User: How does an antibody grip a largely helical surface where greasy isoleucine, leucine and methionine side chains sit among charged glutamates and arginines? The target is a DUF493 domain-containing protein from Ceratopteris richardii.

Target sequence: MANGVDRSVEIIEGPEPGYFEVHVRCPKRPTVVELVIIAVERMSSRLYSLNLSMEPSISLSVVAKKAEGRTSEDLAILHDMLKALIDVP

Starting antibody Fv: VH: QVQLQESGAGLVKPSETLSLTCGVAGGSISSYSWSWIRQPPGKGLEWIGEINSYGIPLYNPSLKSRVTISVDTSKSQFSLKLSSVTAADTAVYYCARLDHSNGRTPYFDYWGQGTLVTVSS VL: DIQMTQSPSILSASVGDRVTITCRASQSVYIFLAWYQQKPGKAPTLVIYDASKLASGVPSRFSGTESGTEFTLTISSLQPDDFATYYCQQNFGFPITFGQGTKLEIK

Co-folded model of the target and the binder:
């Protein structure tokens, strides 16, 4: 059975109020990096850093600050969005 | 207040490239996401794609091989190119701003007036 | 794609009526649902965002509700200015999608 690349999404809040990190690992697929970045951006007032490794698979880490009015519940929704984006067969 | 205005040729021949520019006045282009949306005459709305404040584009999969969206911050403009057009691409084309910075779920808060592009020989 | 299905396609009503337009998502979009109003020859304008919140300058006779995957736009007492086409739009999934529209016309 050919098996290679884990699919994972992790969101970590803090330690500074409003800040969060998103860590995504998934197989290479057209537009997946753009989809992840834009999904995180839509929950954020600002993106502070992007770290991308593309070989052998996608590993993307984003540091951001929640948009004003967004909560931990919105980050749970973001996690579901990101899981749906990367769970393509 | 922010104003958006589409410009470009209103008639395009089949198989050629549709090209539109959206001018942005009264606000910074570099702080928002910018979208193109079209509406065939008498029909509903279709999102074509967007480009975000970092210059990253995202395109509707139904159109992705034919679409390019770009931004020129020095001219406060963003653009649409749609290649290999057919009669099915005849529509009113709108540019629109997407704002997600103030705790809102992102929605289109400013729209241009729209420009009809007809694909005909 | 997340399909947004509006009903009815055409709604005939009189000034003063209470009208309800529905939009059903093919899967959960949480509160990531907006309503737009469009008059002939004009661009759409935002009416409701976050499923239930009024956009700036929108009269209080407009309201939005959400139950699971079903969303409603209600106008409590229809005014002449409200005859238009209404679209719902989701921004949870990719791509962004709109409902097919509901034309609200004078009876």
């Amino acid at each position: 059975m050919a098996n290679g690349v884990d699919r994972s999404v992790e969101i970590i809040e803090g330690p500074e109020p409003g800040y969060f990190e998103v860590h995504v690992r998934c197989p290479k697929r057209p537009t997946v990096v753009e989809l992840v970045i834009i999904a995180v951006e839509r929950m954020s007032s600002r993106l502070y850093s992007l770290n991308l490794s593309m070989e052998p698979s996608i590993s993307l880490s984003v540091v951001a600050k929640k948009a004003e009015g967004r909560t931990s519940e919105d980050l749970a929704i973001l996690h579901d969005m990101l899981k749906a984006l990367i769970d393509v067969p | 207040q922010v104003q958006l205005q589409e410009s470009g040729a209103g008639l395009v021949k089949p198989s050629e490239t549709l090209s539109l520019t959206c001018g942005v006045a009264g606000g910074s282009i570099s702080s928002y996401s910018w979208s193109w949306i079209r509406q065939p005459p008498g029909k509903g709305l279709e999102w074509i794609g967007e480009i975000n404040s970092y210059g990253i584009p995202l395109y509707n999969p139904s159109l992705k091989s034919r679409v390019t969206i770009s931004v020129d911050t020095s001219k406060s403009q963003f653009s649409l190119k749609l290649s290999s057009v057919t009669a099915a691409d005849t529509a009113v084309y709108y540019c629109a701003r997407l704002d997600h910075s103030n705790g809102r779920t992102p929605y289109f808060d400013y729209w241009g007036q729209g420009t009809l592009v007809t694909v005909s020989s | 794609d997340i399909q947004m299905t509006q009903s009815p396609s055409i709604l005939s009503a009189s000034v003063g009526d209470r009208v309800t337009i529905t939009c059903r998502a093919s899967q959960s979009v949480y509160i990531f649902l907006a309503w737009y109003q469009q008059k002939p020859g004009k661009a759409p304008t935002l009416v409701i965002y976050d499923a239930s919140k009024l956009a700036s300058g929108v009269p209080s006779r407009f309201s939005g509700t959400e139950s699971g995957t079903e969303f409603t736009l209600t106008i409590s007492s229809l005014q002449p200015d409200d005859f238009a086409t209404y679209y719902c739009q989701q921004n949870f999934g990719f791509p962004i999608t709109f409902g097919q529209g509901t034309k609200l016309e004078i009876k």

Model: It has to cover the hydrophobic patches while offering partners to the charges it takes out of water. Every structure here, and every gain, loss or tie, is a computational estimate rather than a measurement. Binder residues are marked VH or VL and numbered sequentially along each chain. Each step is made from, and compared with, the best design so far, called the reference.

User: Would VH Glu50His + VL Asn91Trp be expected to raise or lower binding?

Model: Lower it, most likely, and by a lot. Both original residues engage target Arg42, VH Glu50 through a salt bridge and VL Asn91 through a hydrogen bond. The variant has no reliable pose, plausibly because the arginine loses two polar partners at once.

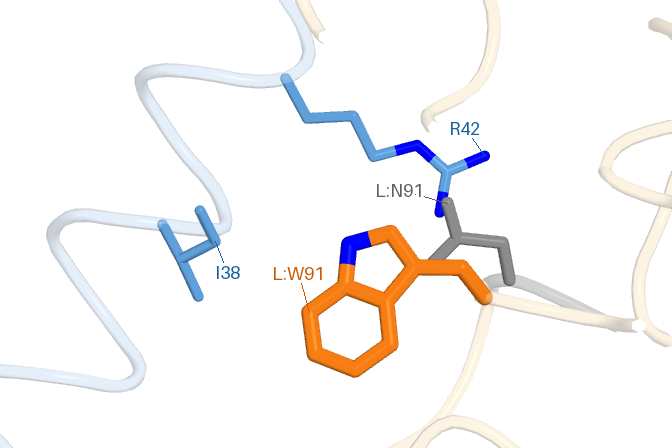
VL Asn91Trp beside target Ile38 and Arg42, with the old side chain gray, the new one orange and the target residues blue. The close-ups each come from a single predicted structure, whose polar contacts are dashed; the text follows the consensus of the predictions, so the two can differ.

User: Is VH Ser101His + VL Asn91Tyr a gain or a loss?

Model: A large predicted loss, with no settled placement. VH Ser101 only grazes target Ala67 and Glu68, so suspicion falls on again putting a bulky ring where VL Asn91 meets target Arg42, though neither mutation is tested alone.

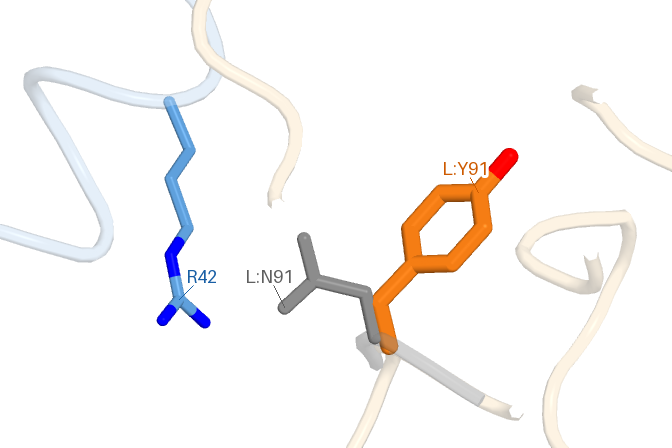
VL Asn91Tyr beside target Arg42.

User: Should VH Ile56Tyr + VL Tyr30Leu be considered a downgrade?

Model: Yes, a severe predicted downgrade. VH Ile56 rests against target Glu34 and Ile37, while VL Tyr30 covers target Ile77 and hydrogen-bonds to Asp80. Leucine cannot make that bond, and tyrosine may crowd VH position 56, but the pose is too uncertain to tell.

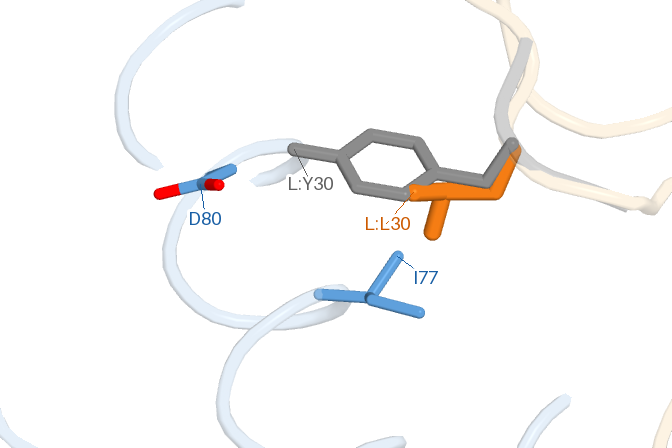
VL Tyr30Leu laid onto the reference pose, near target Ile77 and Asp80.

User: Weaker or stronger: the binder with VH Ser53Lys + VH Leu58Val?

Model: Stronger, by prediction, so it becomes the reference. VH position 53 trades a hydrogen bond to target Glu41 for one to the backbone of target Ser45, perhaps thanks to lysine's reach. VH Val58 keeps leucine's contacts with target Leu35 and Ile38 and adds Glu34. VH Asn52 and VH Ile56 also settle against target Ile38, and target Glu41 exchanges its hydrogen bond with VH Asn52 for one with VH His100. Either mutation could drive this rearrangement.

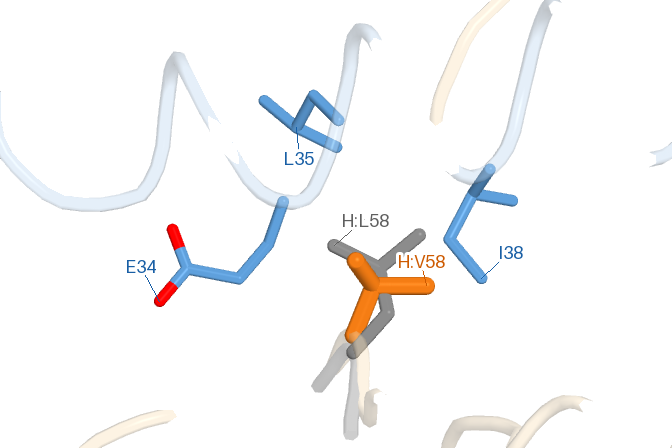
VH Leu58Val with target Glu34, Leu35 and Ile38.

User: Relative to this reference, would VH Lys53Leu + VL Tyr30Leu raise or lower binding?

Model: It is expected to lower it sharply, and no dependable pose emerges. Leucine side chains cannot supply the hydrogen bonds to the target's Ser45 backbone and Asp80. VL Tyr30Leu has now appeared in two large losses, which suggests that the tyrosine matters.

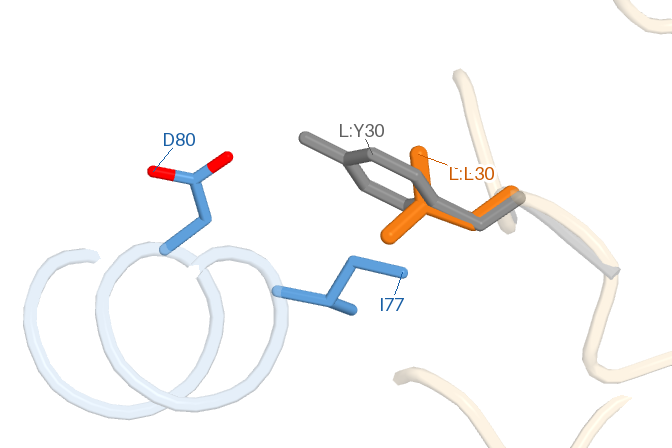
VL Tyr30Leu overlaid on the reference pose, with target Ile77 and Asp80.

User: Is VH Asn102Gly + VL Phe32Trp a gain or a loss, in your view?

Model: A predicted gain, and both mutations carry forward. VL Trp32 keeps phenylalanine's contacts with target Met43, Ile77 and Met81 and also reaches Arg70. The broader ring plausibly covers this hydrophobic patch better. VH position 102 hardly meets target Glu68 before or after, though glycine could help by freeing the loop.

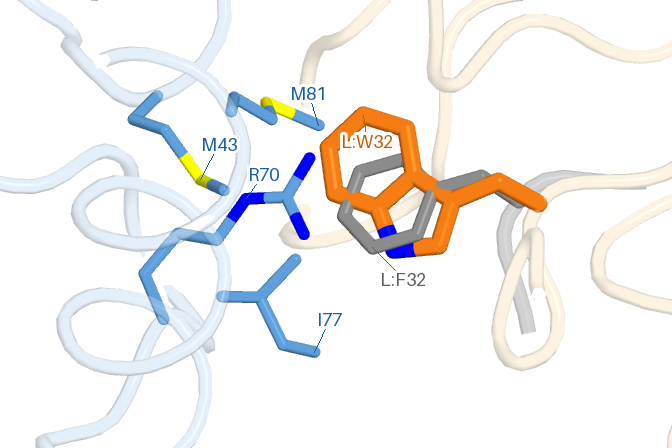
VL Phe32Trp among target Met43, Arg70, Ile77 and Met81.

User: Does VH Ile56Leu + VL Tyr30Arg count as a downgrade?

Model: Yes, a computed downgrade. VH Leu56 still meets target Glu34, Ile37 and Ile38. VL Arg30 stays on target Ile77 and turns the hydrogen bond with Asp80 into a salt bridge, while VH Pro106 loses contact with target Arg42. A salt bridge carries a desolvation cost and may not repay the loss of an aromatic ring.

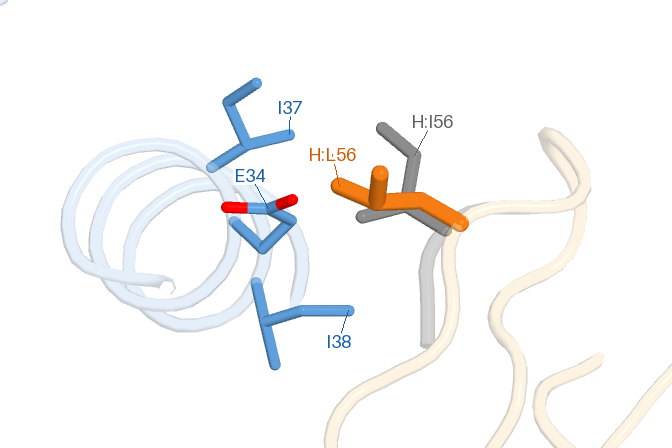
VH Ile56Leu against target Glu34, Ile37 and Ile38.

User: Weaker or stronger with VH Gly102Ala + VH Arg104Gln?

Model: Neither, as modelled, so the reference stays. VH position 102 still only brushes target Glu68, and VH position 104 bonds to target Arg70 through its backbone, which glutamine does too. VH Gly103 loses a backbone hydrogen bond to that arginine at no evident net cost.

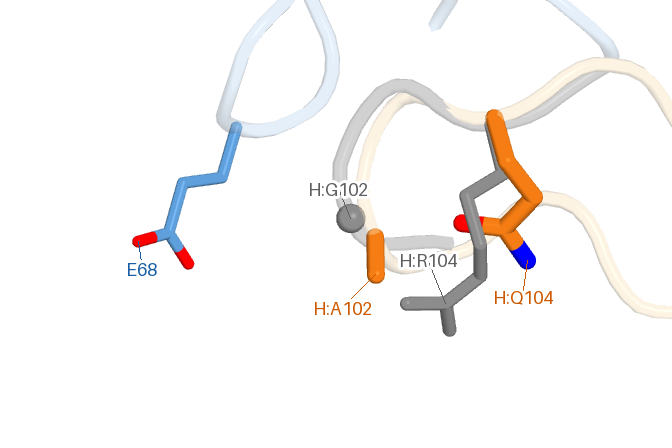
VH Arg104Gln and VH Gly102Ala near target Glu68.

User: Would VH Pro57Thr + VL Phe92Tyr be expected to raise or lower binding?

Model: Raise it, by prediction, making this the new reference. The contacts do not explain why. VH position 57 remains marginal to target Glu34, and VL Tyr92 keeps target Ile77 and Met81 while giving up Asp80. VH Ile56 loses target Ile37, and VH Glu50 comes near the like charge of target Glu41.

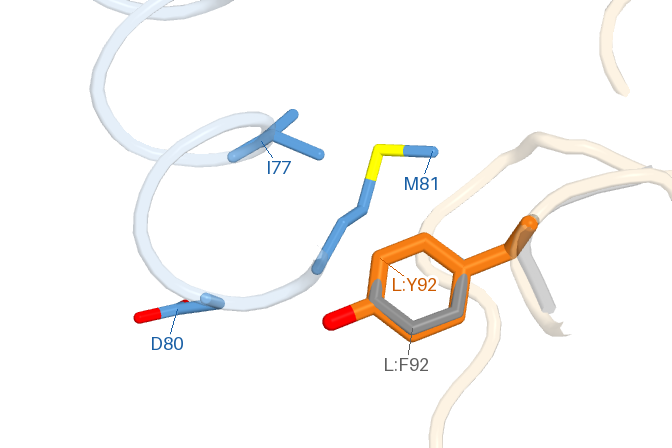
VL Phe92Tyr with target Ile77, Asp80 and Met81.

User: Gain or loss for VH Ile56Thr + VL Phe94Pro?

Model: Seemingly a large loss, with no trustworthy predicted pose. In the reference, VH Ile56 lies against target Glu34 and Ile38, and VL Phe94 against target Leu35. Shrinking both may remove too much hydrophobic cover from this helix.

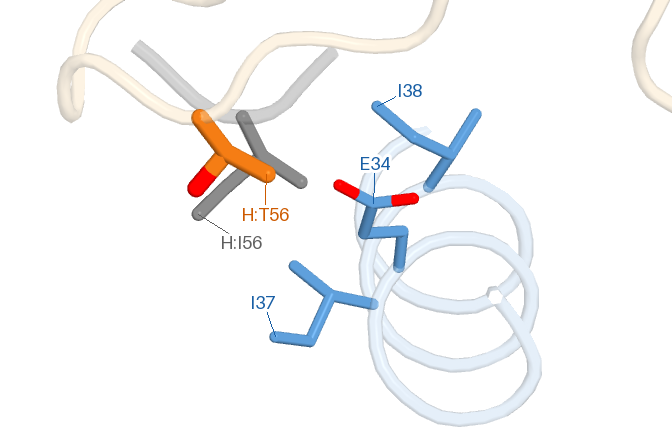
VH Ile56Thr near target Glu34, Ile37 and Ile38.

User: Is VH Ile56Thr + VL Asn91Asp a downgrade from the reference?

Model: No, essentially a lateral move in the predictions, and it is not kept. VH Thr56 holds target Glu34 and Ile38 and adds Ile37. VL Asp91 still hydrogen-bonds to target Arg42, now through its own backbone, and its small size may be why it passes where the aromatics do not. In CDR-H3, new links to target Arg70 and Asp74 accompany the loss of the backbone bond to target Glu68.

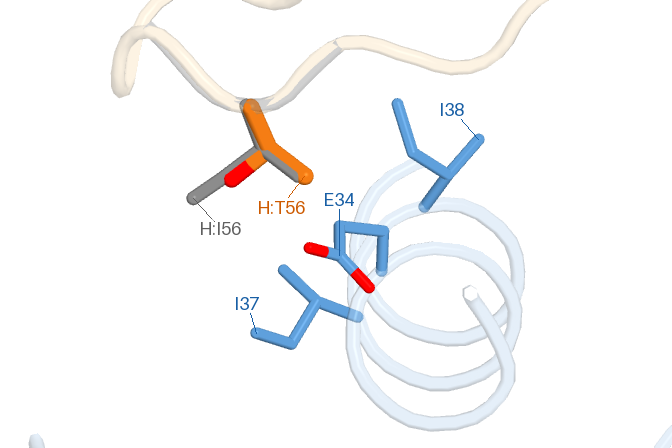
VH Ile56Thr beside target Glu34, Ile37 and Ile38.

User: Weaker or stronger: VH Ile56Thr + VH His100Met?

Model: Weaker, as computed. The threonine makes the same contacts as in the previous step, which points toward the other mutation. VH His100 lies against target Glu41 and Arg42, hydrogen-bonding to the first and to the backbone of the second. Methionine retains only the packing against the arginine. VH Arg104 gains a salt bridge to target Asp74 but also nears the positive charge of target Arg70.

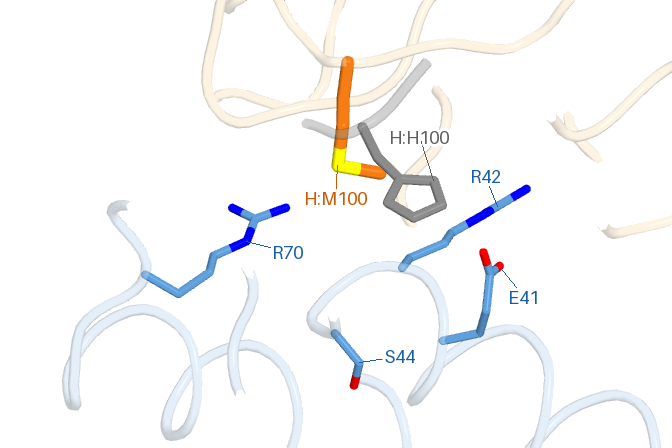
VH His100Met with target Glu41, Arg42, Ser44 and Arg70.

User: Should VH Ile56Thr + VL Gly93Leu raise or lower predicted binding?

Model: Lower it, most likely. VH Thr56 again adds target Ile37, and VL Leu93 reaches target Met81 and Ala84, where glycine has no steady contact. However, VH Glu50 comes off target Ile38. The extra packing may come at the expense of a loop shape that glycine allows.

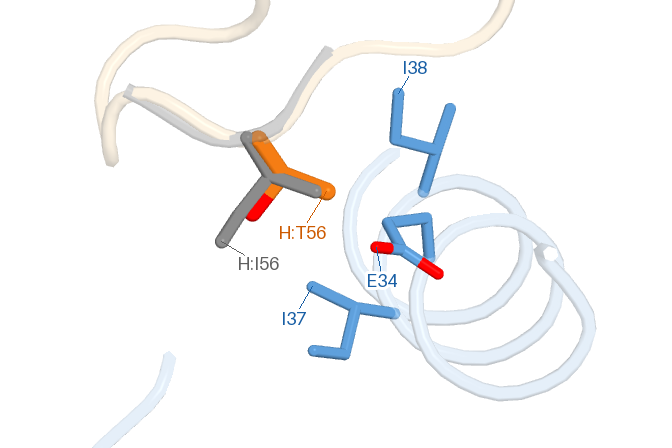
VH Ile56Thr with target Glu34, Ile37 and Ile38.

User: Is VH His100Met + VL Phe94Pro a gain or a loss?

Model: A modelled loss. Methionine again forfeits the hydrogen bonds to target Glu41 and Arg42, and VH Asn52 slips off target Ile38 and Glu41. VL Pro94 still touches target Leu35. Two losses sharing VH His100Met suggest that this spot needs a polar group.

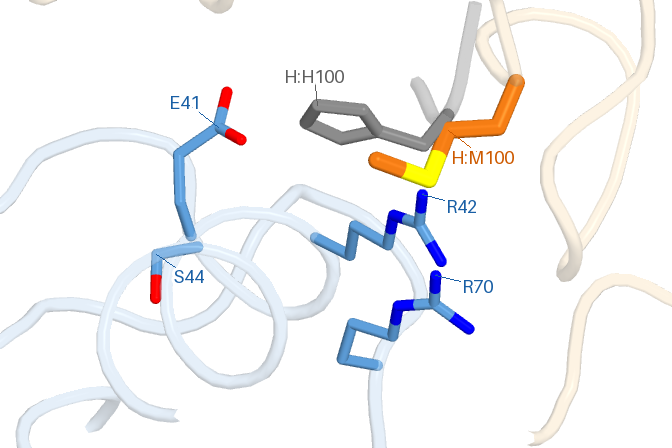
VH His100Met near target Glu41, Arg42, Ser44 and Arg70.

User: Would VH Glu50Tyr + VH Asn52Arg be a downgrade?

Model: Yes, a steep predicted one, with no clear docking. VH Glu50 pairs with target Arg42, and VH Asn52 fits against target Ile38 and Glu41. The mutations remove the acid and add bulk and positive charge, which probably suits the neighbourhood of that arginine poorly.

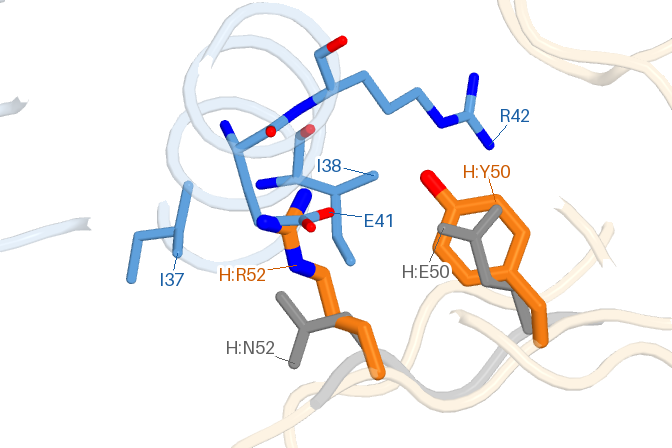
VH Asn52Arg and VH Glu50Tyr laid onto the reference pose, with target Ile37, Ile38, Glu41 and Arg42.

User: Weaker or stronger with VH Ile56Lys + VH Thr105Gln?

Model: Much weaker, by prediction, and its placement is uncertain. VH Thr105 scarcely reaches target Arg70, so the lysine is the likelier cause. Although target Glu34 is close, a charged, flexible chain may cover target Ile38 badly.

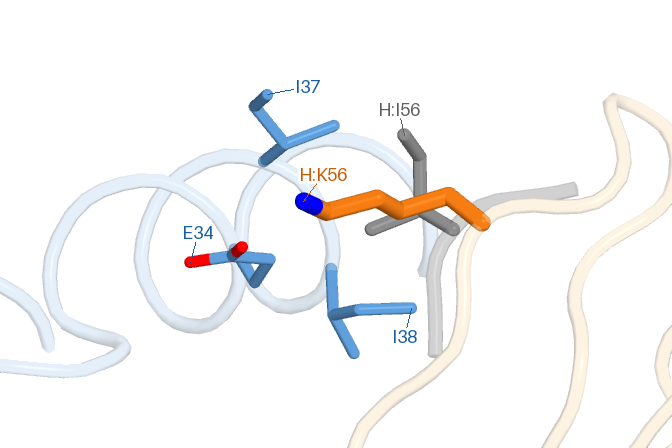
VH Ile56Lys overlaid on the reference pose, near target Glu34, Ile37 and Ile38.

User: Would VH Val58Leu + VL Tyr92Phe be expected to raise or lower binding?

Model: Lower it, most likely. Both restore starting residues, and each touches the same target residues as in the reference, though VH Asn52 loses target Ile38. This suggests that at least one of VH Val58 and VL Tyr92 contributes, without showing which.

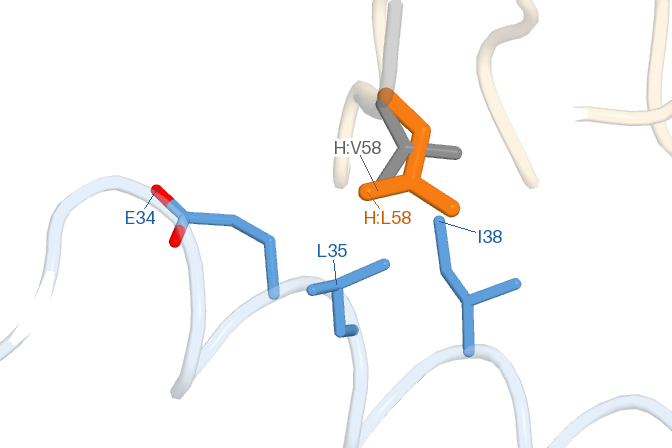
VH Val58Leu with target Glu34, Leu35 and Ile38.

User: Gain or loss for VH Gly103Phe + VL Tyr92Asn?

Model: A large predicted loss. VH Phe103 lacks glycine's backbone-to-backbone hydrogen bond with target Glu68, and VL Asn92 only skims target Ile77 and Met81, which tyrosine covers. Both changes plausibly hurt, and new contacts from VH Arg104 and VL Trp32 to target Asp74 do not compensate.

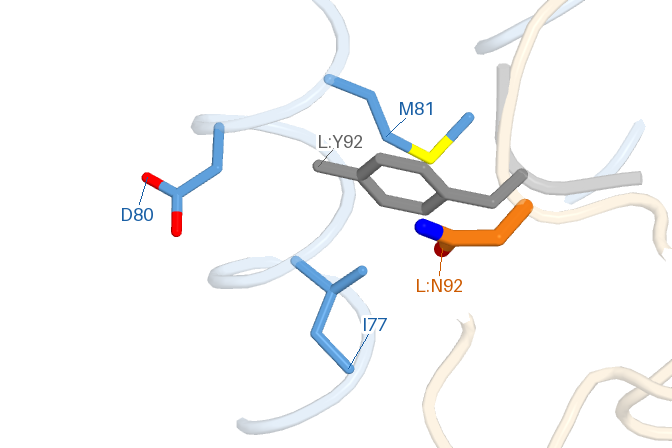
VL Tyr92Asn beside target Ile77, Asp80 and Met81.

User: Which design is best overall?

Model: The one carrying VH Ser53Lys + VH Pro57Thr + VH Leu58Val + VH Asn102Gly + VL Phe32Trp + VL Phe92Tyr. It is predicted to be far better than the start, with a confidently modelled interface.

Its sequence: VH: QVQLQESGAGLVKPSETLSLTCGVAGGSISSYSWSWIRQPPGKGLEWIGEINKYGITVYNPSLKSRVTISVDTSKSQFSLKLSSVTAADTAVYYCARLDHSGGRTPYFDYWGQGTLVTVSS VL: DIQMTQSPSILSASVGDRVTITCRASQSVYIWLAWYQQKPGKAPTLVIYDASKLASGVPSRFSGTESGTEFTLTISSLQPDDFATYYCQQNYGFPITFGQGTKLEIK

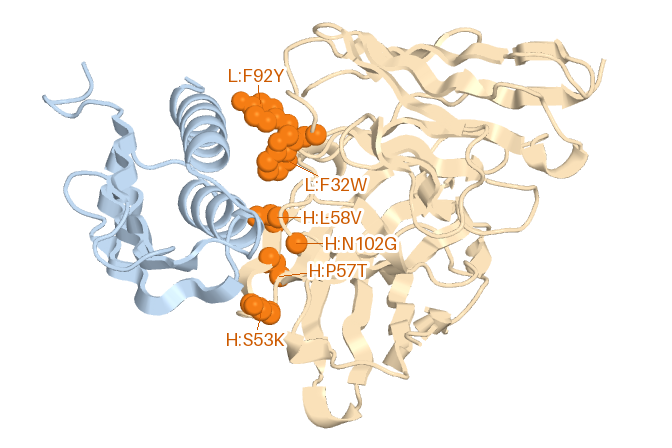
The whole final complex, with the target pale blue, the binder pale orange and the side chains that differ from the start as orange spheres.

User: What does this target want from a binder?

Model: The predictions favor a polar centre between two hydrophobic flanks, although paired mutations leave individual roles as inferences. At the centre, target Arg42 wants an acid at VH position 50 and a small polar residue at VL position 91, with VH His100 hydrogen-bonding to target Glu41.

On one flank, target Leu35 and Ile38 suit VL Phe94 and compact branched side chains such as VH Ile56 and VH Val58. On the other, target Met43, Ile77 and Met81 suit the aromatics VL Tyr30, VL Trp32 and VL Tyr92, the first also bonding to target Asp80. VH Lys53, VH Tyr54 and VH Gly103 add hydrogen bonds to the target's backbone, while VH positions 102 and 104 appear more tolerant.

The predictions disfavor crowding target Arg42, swapping hydrogen-bonding side chains for greasy ones, giving up the VL aromatics, and placing bulky residues at VH Gly103 or VL Gly93. An added contact or salt bridge is not enough by itself to improve a design.